Student: The target is cystatin-B from Acanthomorphata: MANSEMMCGGFGGHKPANEEVQQLCDKVKASVENEKNTTYEVFRAVTYRSQVVAGTNFDIKVHVGGEDHIEIRVFRPLPCHNKEVELTAVDGQKVSSKPILGVPELPQLLLE

The starting binder is: SIEKMEAVLKEYFRMVKNGEMDEQNFNNALYYSAEGHRALKKKLEKEKPEEVEELERKYDFYKRAMREKFDELQQ

Tutor: All structures and binding effects here are computed estimates that only experiments could confirm.

Student: Is a variant with binder Glu11 to Asp and Lys43 to His predicted to outperform the starting design?

Tutor: No, they perform alike in the model, so the starting design remains the current lead. On the first helix, the shorter Asp11 keeps touching target Pro79 but loses Leu78. On the second, His43 still rests against target Leu111 but loses the hydrogen bond to its backbone. New contacts, from binder Lys4 to target Leu110 and binder Tyr12 to target Leu78, may compensate.

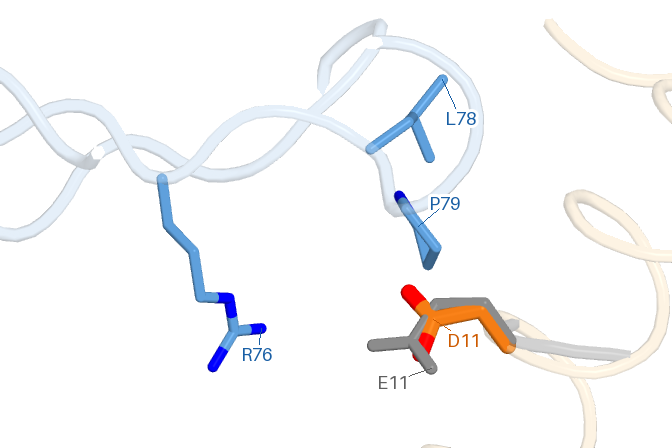
Glu11 to Asp near target Arg76, Leu78 and Pro79, with the old side chain gray, the new one orange and target residues blue. Only one of the repeated predictions is pictured each time, with dashes for its possible hydrogen bonds; some don't hold up in repeat predictions, and the text doesn't count them.

Student: With Ala29 to Ser, is the predicted binder stronger or weaker than the current lead?

Tutor: Weaker. Ala29, on the second helix, only grazes target Val52, and the serine variant has no reliable modelled placement. So light a contact leaves the loss unexplained.

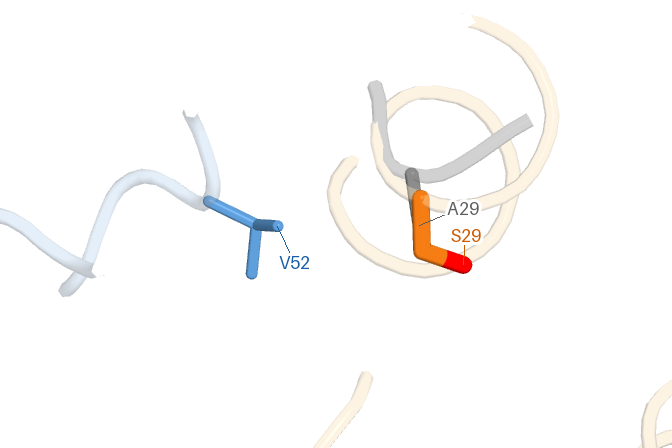
Ala29 to Ser beside target Val52.

Student: Is the target expected to be bound less tightly after Tyr32 to Ile?

Tutor: No, more tightly in the prediction, and this becomes the current lead. Tyr32, on the second helix, lies against target Val53, whereas isoleucine also contacts Val52 and Leu106. A compact, branched hydrocarbon probably fits this greasy patch better than a flat ring. Binder Tyr12 also picks up target Leu78.

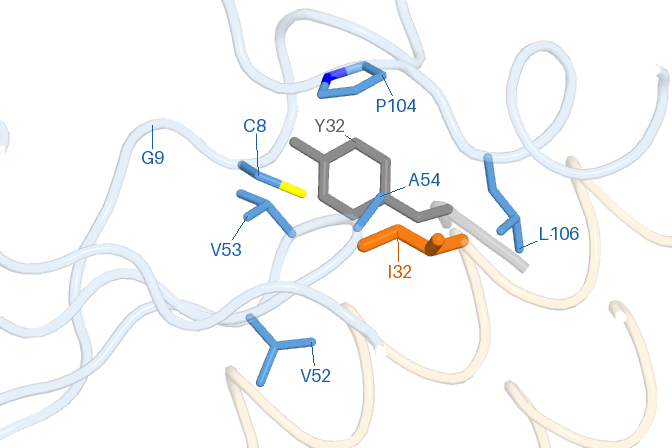
Tyr32 to Ile among target Val52, Val53 and Leu106.

Student: Which way does predicted binding move with binder Glu20 to Thr?

Tutor: Upward, so Thr20 joins Ile32 in the current lead. In the loop between the binder's helices, the glutamate forms a salt bridge with target Arg76 but also sits near the target's own Glu20. Threonine gives up both and keeps the backbone hydrogen bond with target Lys15. Relief from the like charge plausibly outweighs the lost bridge. Binder Asn18 also gains a hydrogen bond to target Glu20, and binder Ala39 reaches target Leu111.

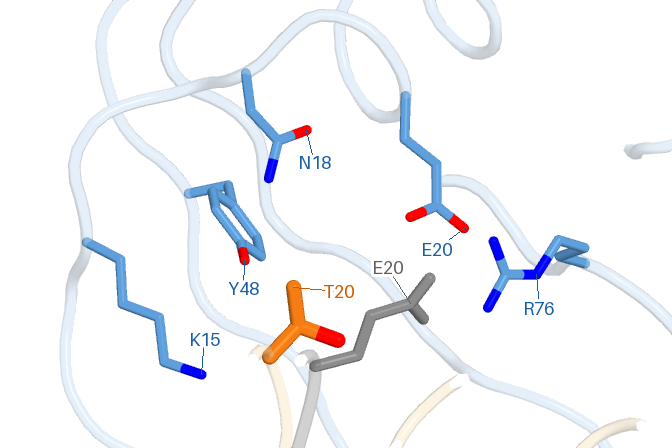
Binder Glu20 to Thr near target Lys15, Glu20 and Arg76.

Student: Do Asn28 to Ile and Lys43 to Glu together improve the modelled fit at the interface?

Tutor: No, predicted binding worsens greatly. Asn28, on the second helix, touches target Cys8 and Val52 and hydrogen bonds to the backbone of Gly9 and Val52. Isoleucine has no polar side-chain group and retains only the Val52 packing. Glu43 stays against target Leu111 but loses the backbone hydrogen bond. His43 loses that bond too without an overall penalty, which casts suspicion on Ile28, though neither swap is isolated.

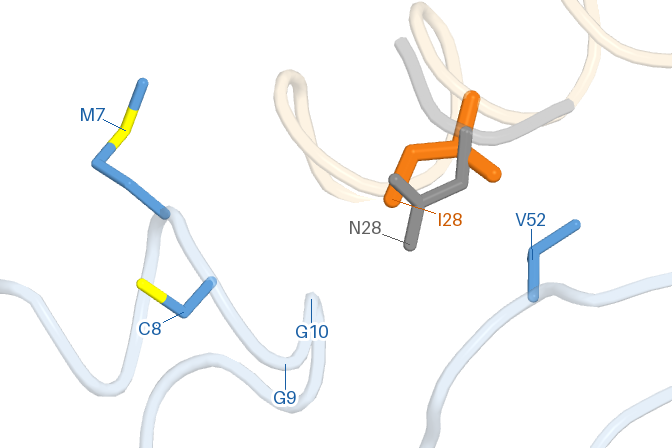
Asn28 to Ile near target Cys8, Gly9 and Val52.

Student: Tell me whether Glu11 to Asp with Ile32 to Tyr affects predicted binding.

Tutor: It seems to: modelled binding weakens sharply. In the current lead, Glu11 has a salt bridge with target Arg76, and Asp11 loses both that and Leu78. Tyr32 keeps target Val53 and hydrogen bonds to the Gly102 backbone, but abandons Cys8, Val52, Val103 and Leu106. Both swaps could contribute.

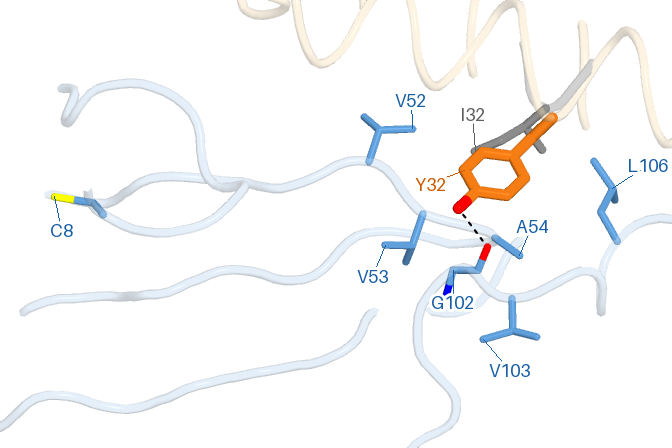
Ile32 to Tyr near target Val52, Val53, Gly102 and Leu106.

Student: Should a variant with Met21 to Arg and Ala39 to Met outperform the current lead?

Tutor: No, it is predicted to underperform badly. Met21, in the binder's loop, brushes target Lys15 and Val52, while Ala39, on the second helix, sits against target Pro107 and Leu111. The variant cannot be placed with confidence. Added charge near Lys15 or crowding at Pro107 might be responsible.

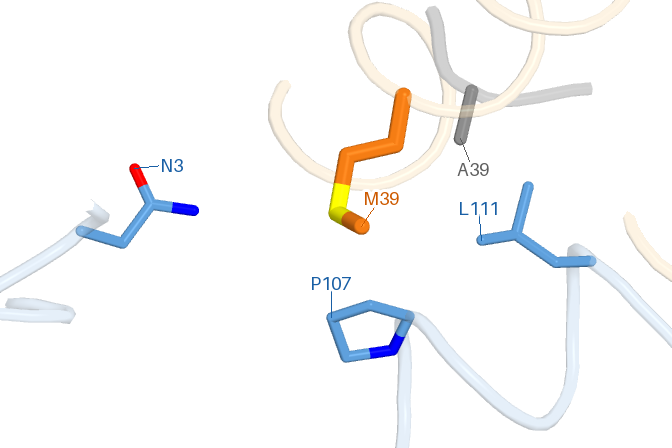
Ala39 to Met near target Asn3, Pro107 and Leu111.

Student: Does Ala39 to Met alone give a stronger or weaker predicted binder?

Tutor: A weaker one. Methionine touches the same target residues, Pro107 and Leu111, so its bulk finds no new partner and may fit awkwardly. The drop is smaller than with the pair, suggesting that Arg21 adds harm there.

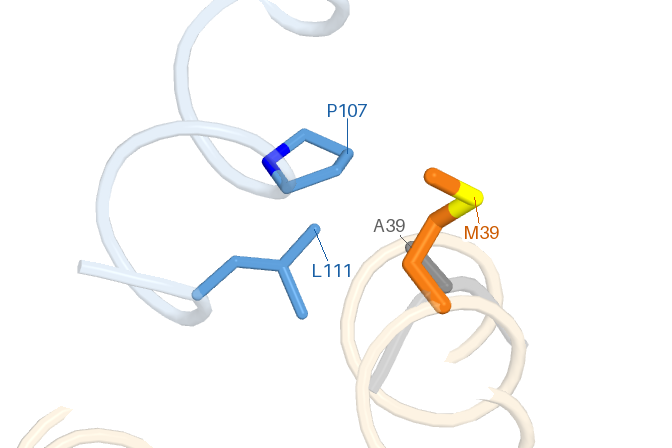
Ala39 to Met against target Pro107 and Leu111.

Student: Does the model have the target bound less tightly after Tyr12 to Asp and Ala29 to Ile?

Tutor: Yes, far less tightly in the prediction, with no dependable pose. Tyr12, on the first helix, lies against target Val52 and Leu78 and hydrogen bonds to the Val53 backbone. A short, charged aspartate is unlikely to do either job. Isoleucine may also crowd the space where Ala29 skims target Val52, so the blame cannot be divided.

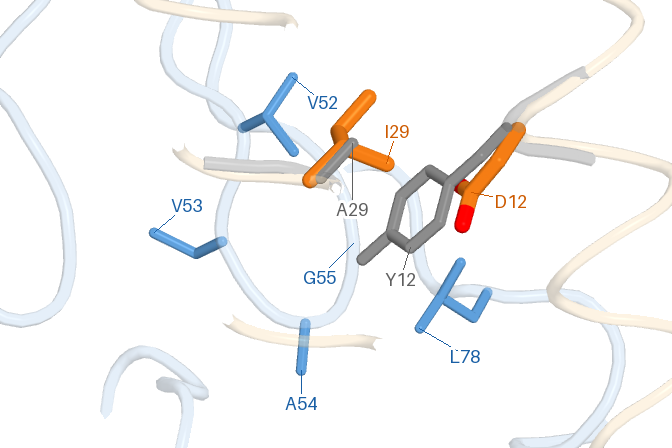
Tyr12 to Asp and Ala29 to Ile, overlaid on the earlier design's pose, near target Val52, Val53 and Leu78.

Student: In which direction does Asn25 to His shift predicted binding?

Tutor: Steeply downward. Asn25, on the second helix, hydrogen bonds to target Ser50 and to the backbone of Ser50 and Val52, while nestling against Gln51 and Val52. The histidine variant has no trustworthy pose. Its ring can hydrogen bond, but probably not with the geometry of the small amide.

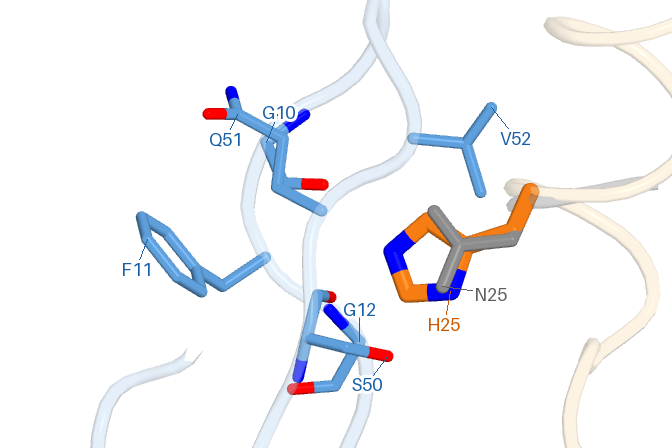
Asn25 to His, overlaid on the earlier design's pose, beside target Ser50, Gln51 and Val52.

Student: Does Asn25 to Arg improve the modelled complementarity?

Tutor: No, predicted binding is far worse, and the placement is again uncertain. Arginine is a good hydrogen bond donor, but it is probably too long for the site at target Ser50 and Val52, and its side chain cannot accept a bond as asparagine's can.

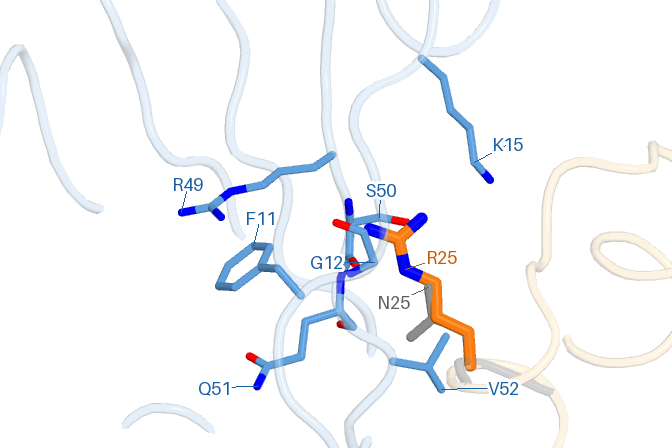
Asn25 to Arg, overlaid on the earlier design's pose, near target Lys15, Ser50 and Val52.

Student: Does Tyr31 to Trp have any computed effect on binding?

Tutor: It appears to: predicted binding weakens. Tyr31, on the second helix, touches target Met7 and Val103. Tryptophan keeps both and adds Met6, while binder Ala39 loses target Leu111. The larger ring may shift the helix, but the contacts give no clear explanation.

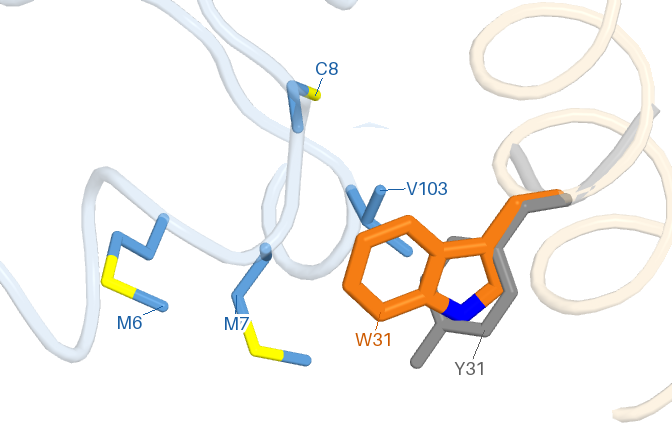
Tyr31 to Trp near target Met6, Met7 and Val103.

Student: Is the variant with binder Ala7 to Met and Tyr31 to Met expected to outperform the current lead?

Tutor: Yes, it outperforms in the model, and both swaps enter the current lead. On the first helix, Ala7 hardly reaches target Pro79, whereas methionine settles against Pro79 and Cys80. Met31 trades target Val103 for Met6 and keeps target Met7. Flexible hydrophobic chains may mold well to these patches, though neither swap can be credited alone. The gain comes despite binder Asn18 losing its bond to target Glu20 and binder Ala39 losing target Leu111.

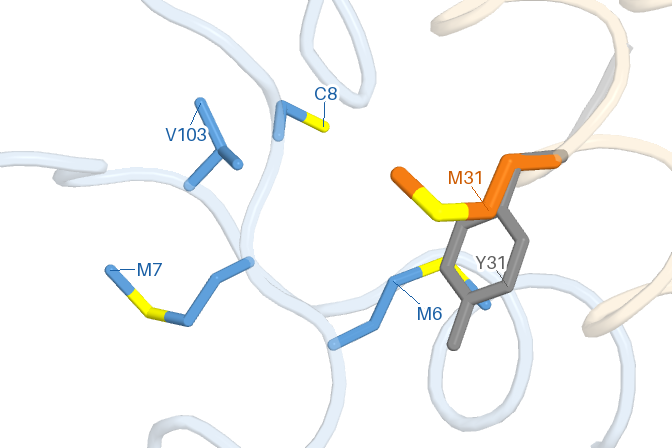
Tyr31 to Met near target Met6, Met7 and Val103.

Student: Which describes the prediction for Glu11 to Leu, a stronger binder or a weaker one?

Tutor: A much weaker one. Leucine keeps the contact with target Pro79 but cannot form the salt bridge with Arg76, a likely cause. Binder Asn28 also loses its contact with target Cys8 and its bond to the Gly9 backbone.

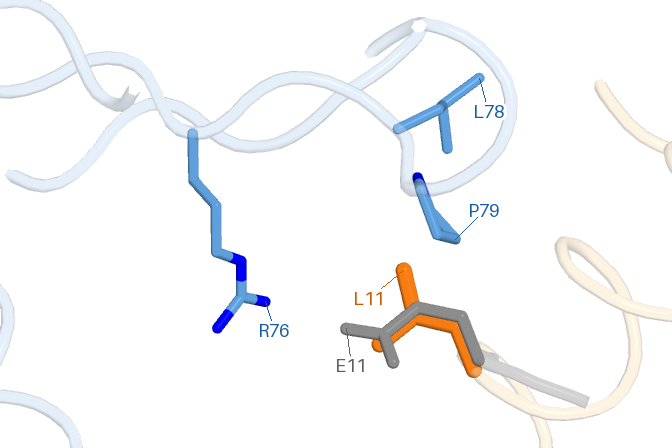
Glu11 to Leu near target Arg76, Leu78 and Pro79.

Student: Would Asn25 to Leu loosen the predicted hold on the target?

Tutor: Yes, greatly, and the model finds no convincing pose. Leucine is close to asparagine in size, but its side chain cannot hydrogen bond to target Ser50 or Val52. This suggests that a similar shape is not enough.

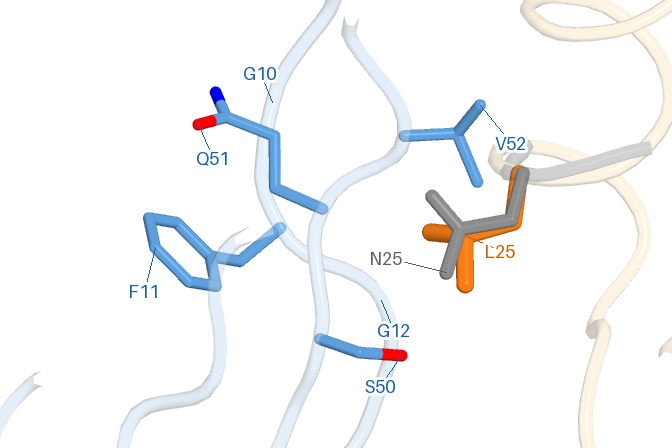
Asn25 to Leu beside target Ser50, Gln51 and Val52.

Student: What is the direction of any predicted change with Met15 to Phe?

Tutor: Downward, by a wide margin. Met15, on the first helix, lightly touches target Val52, Thr56 and Arg76, while phenylalanine presses against Arg76. The rigid ring may fit poorly there, but the contacts do not account for so large a loss.

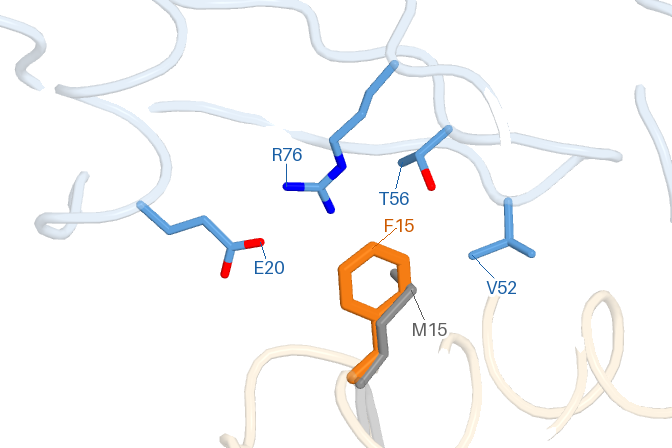
Met15 to Phe near target Val52, Thr56 and Arg76.

Student: Does Lys4 to Ile improve the computed match with the target?

Tutor: No, predicted binding worsens. Lys4, early in the first helix, lies against target Cys80. Isoleucine adds Leu109 and Leu110, while binder Gln24 loses target Gly10. The cause is unclear, but extra hydrophobic contact evidently does not guarantee a better prediction.

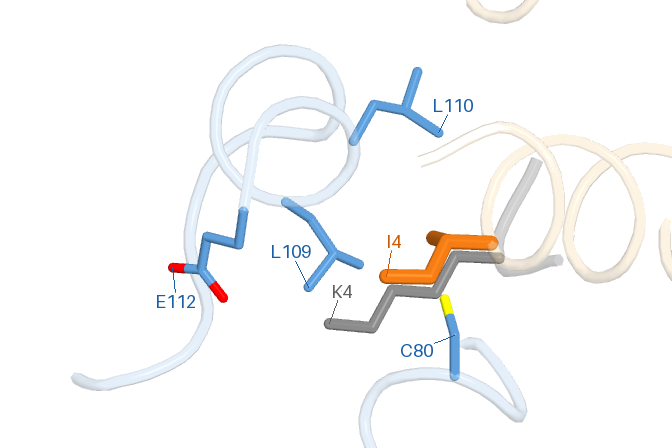
Lys4 to Ile near target Cys80, Leu109 and Leu110.

Student: Tell me whether Asn25 to Phe changes binding in the model.

Tutor: It seems to: predicted binding falls drastically, with no credible placement. Phenylalanine is both bulky and unable to supply the side-chain hydrogen bonds to target Ser50 and Val52. Like the other swaps here, it points to a need for a small polar group.

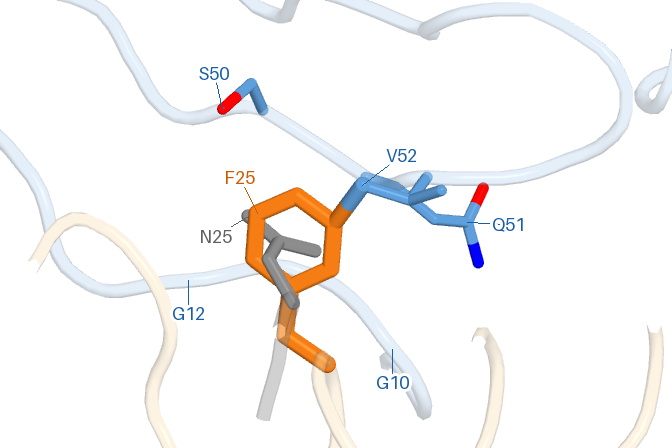
Asn25 to Phe beside target Ser50, Gln51 and Val52.

Student: Is the Glu11 to Gln variant predicted to outperform the current lead?

Tutor: No, it underperforms heavily in the model. Glutamine has nearly the same shape and still touches target Pro79, but lacks the charge for the Arg76 salt bridge. Binder Tyr12 also loses target Leu78 and its bond to the Val53 backbone. Together with the leucine result, this suggests that the charge matters in the current lead.

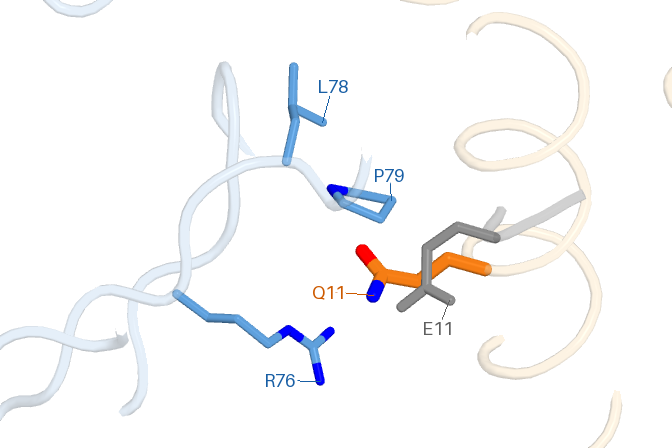
Glu11 to Gln near target Arg76, Leu78 and Pro79.

Student: Which design is best overall?

Tutor: The one carrying Ala7 to Met, Glu20 to Thr, Tyr31 to Met and Tyr32 to Ile. It has a confidently modelled interface and is predicted to bind far better than the start: SIEKMEMVLKEYFRMVKNGTMDEQNFNNALMISAEGHRALKKKLEKEKPEEVEELERKYDFYKRAMREKFDELQQ

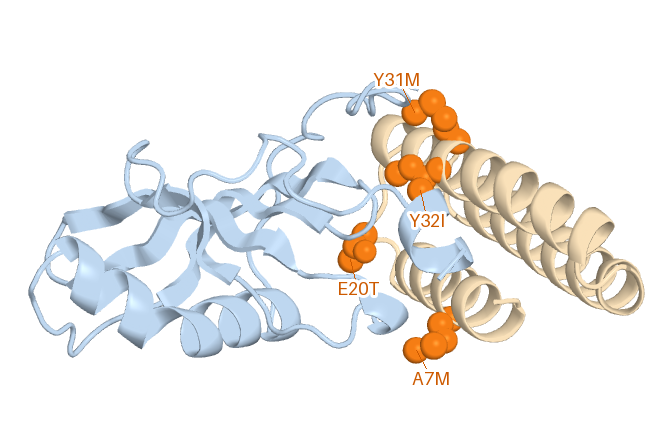
The final complex, with the target pale blue, the binder pale orange and side chains that differ from the start as orange spheres.

Student: What does this target want from a binder?

Tutor: The predictions favor precise polar contacts surrounded by well-fitted hydrophobic ones. Binder Asn25 bonds to target Ser50 and Val52, and every replacement tried fares far worse. Binder Glu11 supplies a negative charge for target Arg76. Binder Asn28 and Tyr12 bond to the target backbone and look worth keeping, though each is changed only alongside another swap.

For packing, the predictions favor a branched hydrophobic residue at binder position 32, against target Val52, Val53 and Leu106, and a small one at 39, against Pro107. Methionines at binder positions 7 and 31 do well as a pair, and neutral threonine suits position 20, near the target's Glu20.

They disfavor neutral replacements for binder Glu11, larger rings at 15 and 31, serine at 29 and isoleucine at 4, even where such swaps add contacts.